Mutating a nanobody against an OmpR family response regulator

The surface covered by this nanobody comprised an exposed strand, the helix after it and neighbouring loops, with hydrophobic side chains lying among polar and charged ones. The target was a DNA-binding response regulator of the OmpR family from Aurantimonadaceae, possibly just one domain of it.

Target sequence: MVNGKGLAGKKVLVVEDEFLVALDLETELEEYGADVTCVSTLSQAKGIAERGGFDAAVLDLNLHGEPSYPVADLLRDRSVPFLFHTGQGEKSDLMRRYPGVVVCNKPCDGQRLAANLRDVIERN

Starting nanobody: QVQLVESGGGLVQPGGSLRLSCAASGSFFTPEIMGWYRQAPGEQRESVASMLIDGSTDYADSVKGRFTISRDNAKNTVALQMNSLKPEDTAVYYCHAYLWREERYSLYWGQGTQVTVSS

Computed backbone of the complex, before any changes:
Amino acid sequence: MVNGKGLAGKKVLVVEDEFLVALDLETELEEYGADVTCVSTLSQAKGIAERGGFDAAVLDLNLHGEPSYPVADLLRDRSVPFLFHTGQGEKSDLMRRYPGVVVCNKPCDGQRLAANLRDVIERN
Amino acid sequence: QVQLVESGGGLVQPGGSLRLSCAASGSFFTPEIMGWYRQAPGEQRESVASMLIDGSTDYADSVKGRFTISRDNAKNTVALQMNSLKPEDTAVYYCHAYLWREERYSLYWGQGTQVTVSS
Repeated sequence: MVNGKGLAGKKVLVVEDEFLVALDLETELEEYGADVTCVSTLSQAKGIAERGGFDAAVLDLNLHGEPSYPVADLLRDRSVPFLFHTGQGEKSDLMRRYPGVVVCNKPCDGQRLAANLRDVIERN
Repeated sequence: QVQLVESGGGLVQPGGSLRLSCAASGSFFTPEIMGWYRQAPGEQRESVASMLIDGSTDYADSVKGRFTISRDNAKNTVALQMNSLKPEDTAVYYCHAYLWREERYSLYWGQGTQVTVSS
């Protein structure tokens, strides 16, 4: 069982193009103590991630019809752990491209998402 | 205290133009990102256009070629030139900004300005 503040003090980037999904993710992760920044486009995500300061990221794969690989690559190059929060049928391709990456298939509840984020932060 | 103040909304006929403007008052810092979201009745809020501090831009597919975003970083203002407006562009348009302060990003929203495209 994950304690109720398992992400306390952690700065989490959420990259998600659906506004209500992003709001739900932000709300759920904040319940676990995270400081959440949400962006909805590749350009926003790259700009925000360039400065750094994030402990982890949650990435949707598909951002307005474009894959989020450029953001994932930037995060990997900076050793910022991330997971994908995405639809079914994509996990094997993602794991081939990013060995060992965590994929939380939609729908992914807040407890499972927070636990996965804590795990990727701690393994980094 | 940072406040975003929008202006320039209104009623326009299809094919017309409007220019939205937004100023971020109360900040010493130039926002890392300024931009516009919109929300049509019964829809969720969606990104329309944004511009990073370095001048790079993104646009929703539905507005590419018709809308142009611009910034004045010295004045902390962003504008959206909207040409060839369609009824589908009817929405409340919200200015937003991301500021980096005290080792965190803070997201700010304006109160919104109505754009109505109707015959």

All structures and binding effects here were computed from modelled interfaces, not measured. Numbering runs sequentially along each chain, without an antibody scheme. Each variant was compared with the reference, meaning the best design up to that point.

With tyrosine 105 to glutamine in CDR3, the binder was predicted to bind much less tightly. The tyrosine had rested against the target's Ile48, Arg51 and Phe54, hydrogen bonding to Arg51 and the Ile48 backbone. The variant could not be placed reliably, perhaps because glutamine lacks the ring's broad surface.

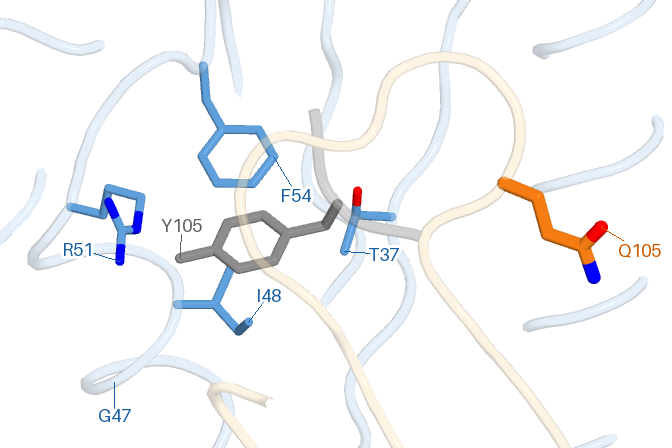
Tyrosine 105 to glutamine, overlaid on the reference pose near target Ile48, Arg51 and Phe54, with the old side chain gray, the new orange and target residues blue. These views use one predicted model apiece and draw its polar contacts as dashes; some don't hold up in repeat predictions, and the text doesn't count them.

Given tyrosine 98 to leucine, also in CDR3, the binder was expected to bind better. Leucine kept the packing against target Thr37 and Ile48 but gave up Val39 and Cys38, including a backbone hydrogen bond. The binder's Glu32 gained packing on target Arg51, while its Tyr105 reached Thr37 and lost its hydrogen bond to Arg51. A smaller hydrophobic residue may have let its neighbours settle. This became the reference.

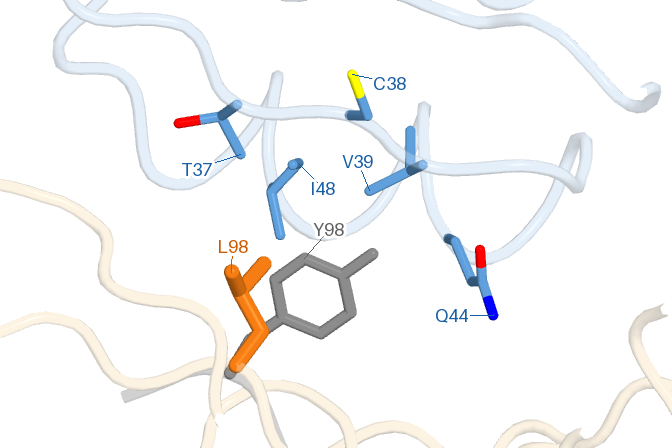
Tyrosine 98 to leucine, with target Thr37, Cys38, Val39 and Ile48.

Following aspartate 58 to tyrosine in CDR2, predicted binding was far weaker. The ring lay against target Thr41 and His64, but the aspartate's hydrogen bond to Thr41 disappeared, as did the one from binder Tyr105 to the Ile48 backbone. Added bulk apparently could not replace a short polar contact.

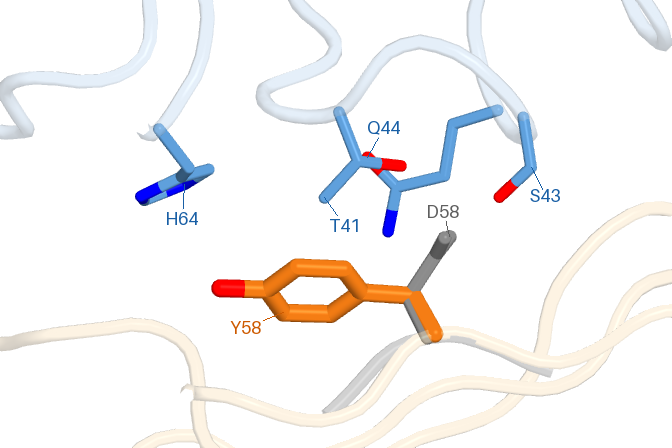
Aspartate 58 to tyrosine, with target Thr41, Ser43 and His64.

For isoleucine 33 to threonine in CDR1, the computed verdict was strongly destabilizing for binding. Isoleucine had sat against Gln44 and Ile48 on the target helix. The smaller, more polar threonine probably covered that patch poorly, and no dependable binding arrangement emerged.

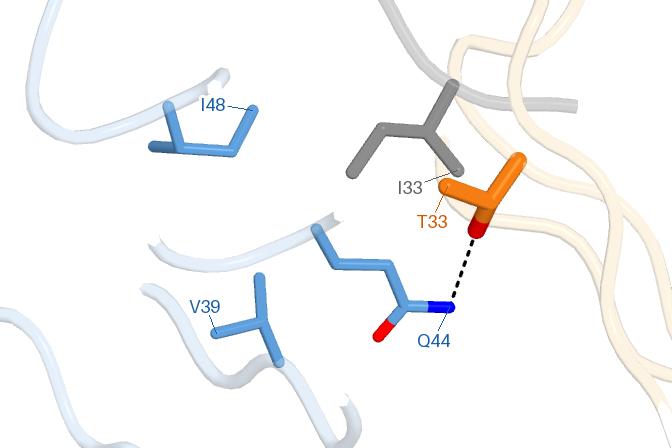
Isoleucine 33 to threonine, with target Val39, Gln44 and Ile48.

With glutamate 103 to aspartate and tyrosine 105 to asparagine together, the modelled binder held much less tightly. Position 103 lost its backbone hydrogen bond to target Lys11. Asn105 hydrogen bonded to Thr37 but no longer reached Ile48, Arg51 or Phe54. The salt bridge from binder Arg104 to target Asp35 also went, along with hydrogen bonds from the binder's framework Gln44. The two mutations' effects could not be separated.

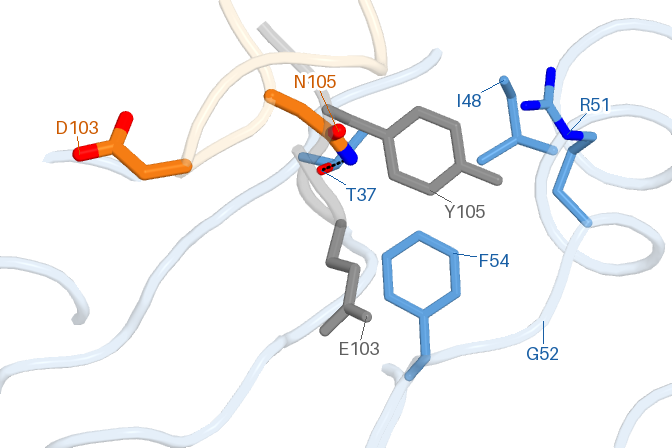
Glutamate 103 to aspartate and tyrosine 105 to asparagine, with target Thr37, Ile48, Arg51 and Phe54.

Given serine 56 to threonine and threonine 57 to isoleucine in CDR2, the binder was predicted to bind better. A glancing contact with target Ser43 merely passed from position 57 to 56, so the contacts did not explain the gain, and neither mutation could be credited alone. Both were carried into the reference.

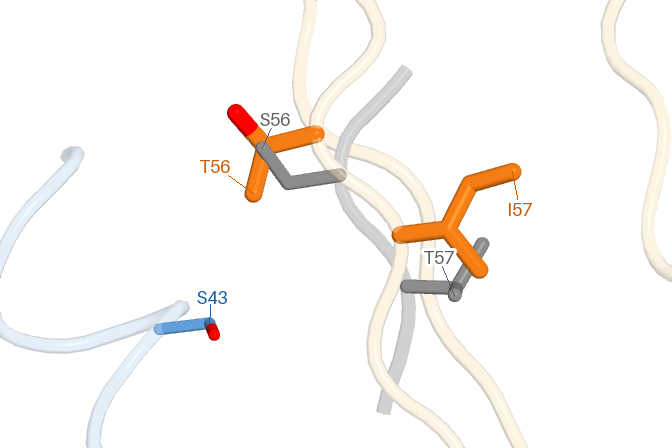
Serine 56 to threonine and threonine 57 to isoleucine, with target Ser43.

Following leucine 107 to glutamine in CDR3, computed binding was stronger. Leucine had made no lasting contact, and glutamine only brushed target Cys38. A polar residue may suit this peripheral spot, though the contacts offered little explanation. The reference took on this mutation too.

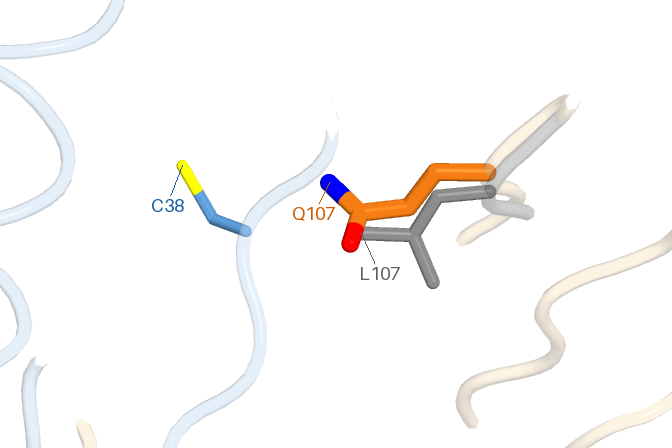
Leucine 107 to glutamine, with target Cys38.

Tyrosine 105 to leucine was predicted to be destabilizing for binding. Leucine still met target Thr37 and Ile48 but lost Arg51, Phe54 and the hydrogen bond tyrosine now made to the Gly52 backbone. Binder Trp100 also came away from Arg51 and Gly53. The penalty was milder than with glutamine, suggesting that hydrophobic packing did part of the job.

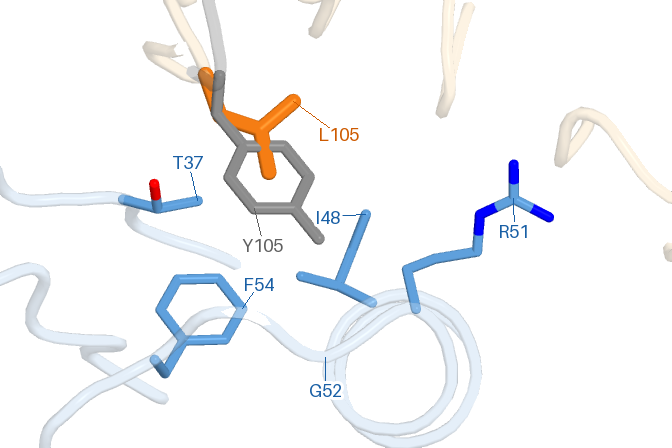
Tyrosine 105 to leucine, with target Thr37, Ile48, Arg51, Gly52 and Phe54.

With arginine 104 to methionine in CDR3, the binder appeared in the model to bind far less tightly. Methionine is long but uncharged, and the salt bridge to target Asp35 dwindled to a faint touch. Next door, binder Tyr105 lost its contacts with Arg51 and Gly52, so the charge pair may have steadied the loop.

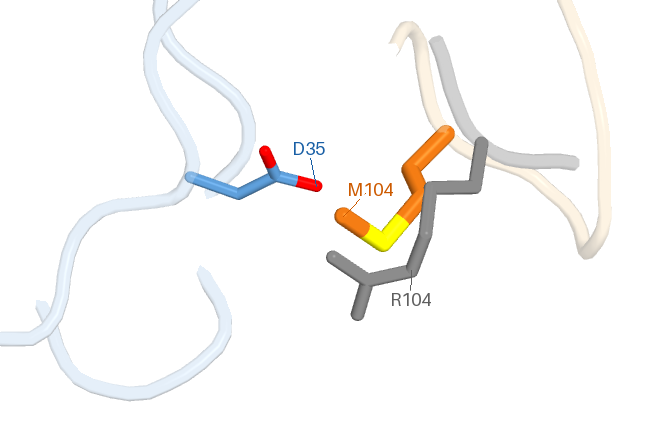
Arginine 104 to methionine, with target Asp35.

Given leucine 52 to threonine in CDR2, the binder was expected to bind much worse. Leucine had only grazed target Ser43, Gln44 and Gly47, and threonine grazed Ser43 alone. Distant contacts disappeared too, including binder Trp100 with Gly53 and binder Tyr105 with Gly52. Leucine may have helped set the angle of approach.

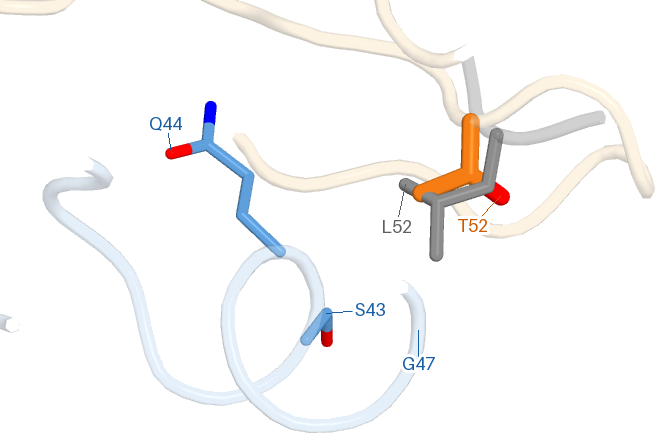
Leucine 52 to threonine, with target Ser43, Gln44 and Gly47.

Following leucine 52 to tyrosine, predicted binding was far weaker, and the model found no convincing placement. With both a smaller and a larger replacement faring badly, leucine's size and shape seemed to matter beside the target helix, despite its light contacts.

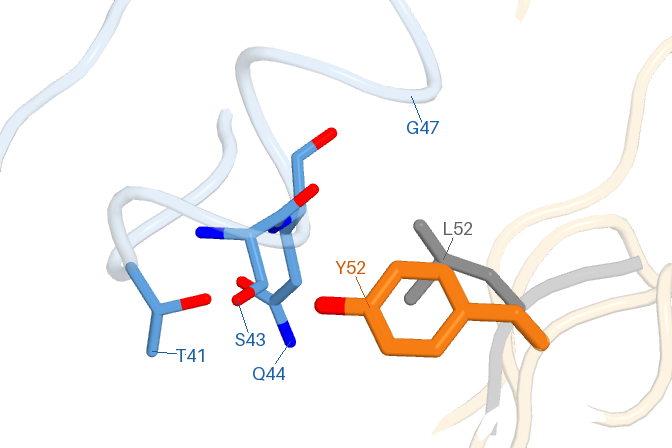
Leucine 52 to tyrosine, with target Thr41, Ser43, Gln44 and Gly47.

The computed verdict on arginine 104 to asparagine was strongly destabilizing. Asparagine scarcely reached target Lys11 and Asp35, and the salt bridge was gone. Neither a long neutral residue nor a short polar one had sufficed, which pointed to a need for positive charge.

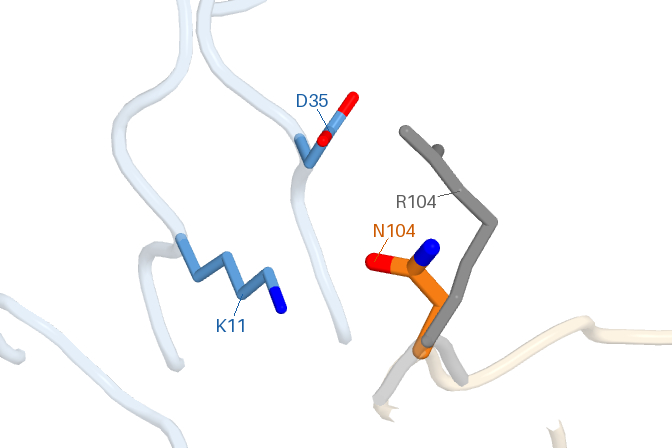
Arginine 104 to asparagine, with target Lys11 and Asp35.

With tyrosine 105 to valine, modelled binding was much less tight. Valine kept only target Thr37, and the binder's Gln44 and Asp58 lost some packing elsewhere. Unlike leucine, it did not reach Ile48, suggesting that hydrophobicity was of little use without length.

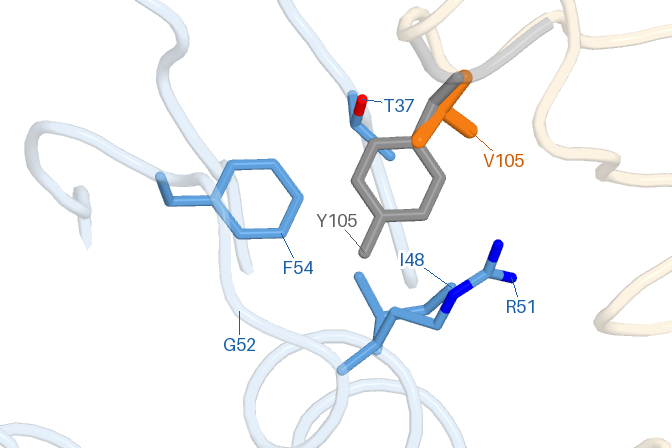
Tyrosine 105 to valine, with target Thr37, Ile48, Arg51 and Phe54.

Given isoleucine 33 to aspartate, the binder was predicted to bind far worse. No reliable complex was obtained. Putting a carboxylate where isoleucine had covered target Gln44 and Ile48 would probably be costly, and as with threonine, nonpolar surface was removed.

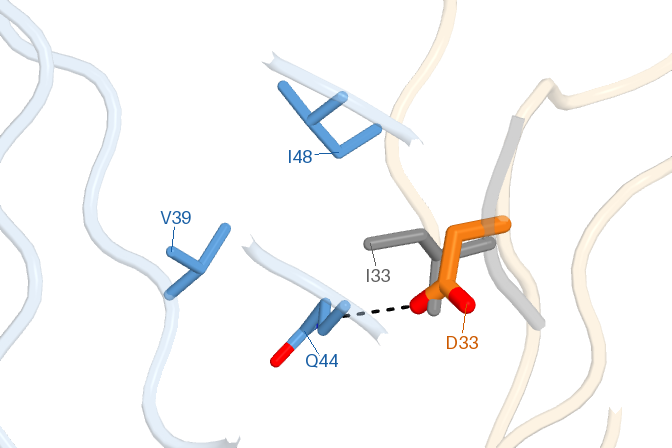
Isoleucine 33 to aspartate, with target Val39, Gln44 and Ile48.

Following leucine 98 to lysine, expected binding was much weaker, and the binder's placement was uncertain. Both tyrosine and leucine had packed here against target Thr37 and Ile48, whereas lysine would likely bring a charge into that largely nonpolar contact.

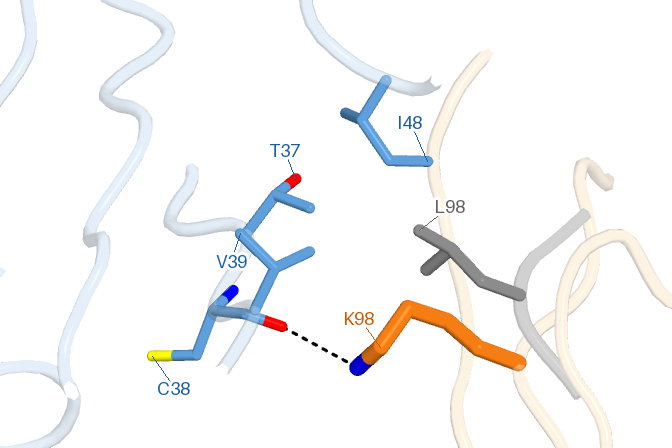
Leucine 98 to lysine, with target Thr37, Val39 and Ile48.

Leucine 52 to proline combined with aspartate 58 to asparagine was computed to be strongly destabilizing. No trustworthy geometry emerged. Proline could have distorted CDR2, and asparagine removed the charge from the residue that hydrogen bonded to target Thr41, but neither was tried alone.

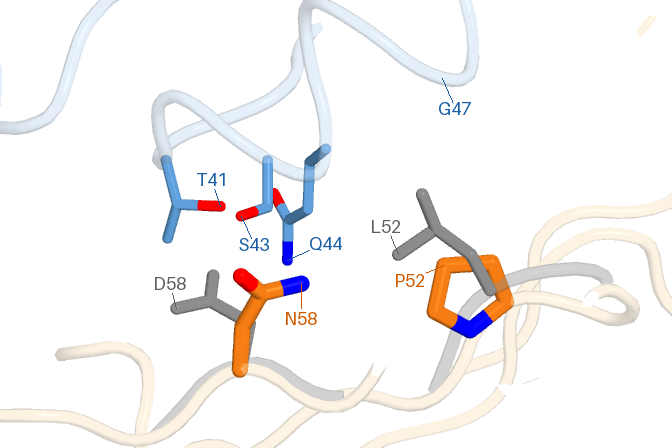
Leucine 52 to proline and aspartate 58 to asparagine, overlaid on the reference pose near target Thr41, Ser43, Gln44 and Gly47.

The best design overall carried tyrosine 98 to leucine, serine 56 to threonine, threonine 57 to isoleucine and leucine 107 to glutamine. It was predicted to bind far better than the starting nanobody, with a confidently modelled interface.

Final nanobody: QVQLVESGGGLVQPGGSLRLSCAASGSFFTPEIMGWYRQAPGEQRESVASMLIDGTIDYADSVKGRFTISRDNAKNTVALQMNSLKPEDTAVYYCHALLWREERYSQYWGQGTQVTVSS

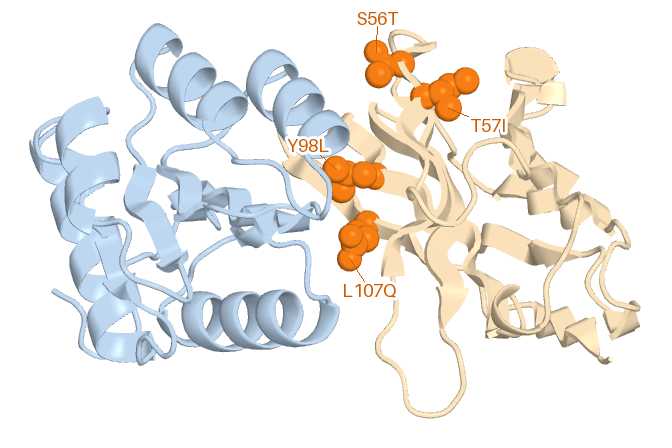
The whole final complex, with the target pale blue, the binder pale orange and side chains differing from the start as orange spheres.

The predictions favored hydrophobic cover around the target's Ile48, supplied by the binder's Ile33, Leu98 and Tyr105, with the tyrosine extending to Arg51, Phe54 and the Gly52 backbone. They also favored a positively charged Arg104 opposite target Asp35, a short hydrogen-bonding Asp58 at target Thr41, and leucine at 52. Other contacts in the final model were never tested by mutation: binder Glu32 and Trp100 at target Arg51, binder Tyr37 at Ser40, and the framework's Gln44, Arg45 and Trp109 around target Phe19.

The gains came from a smaller hydrophobic residue at 98 and from positions with little direct contact. On these predictions, the things to avoid were polar or charged residues at 33, lysine at 98, anything smaller than tyrosine at 105, a neutral residue at 104, a bulky ring at 58, and replacing Leu52 just because its contacts looked slight.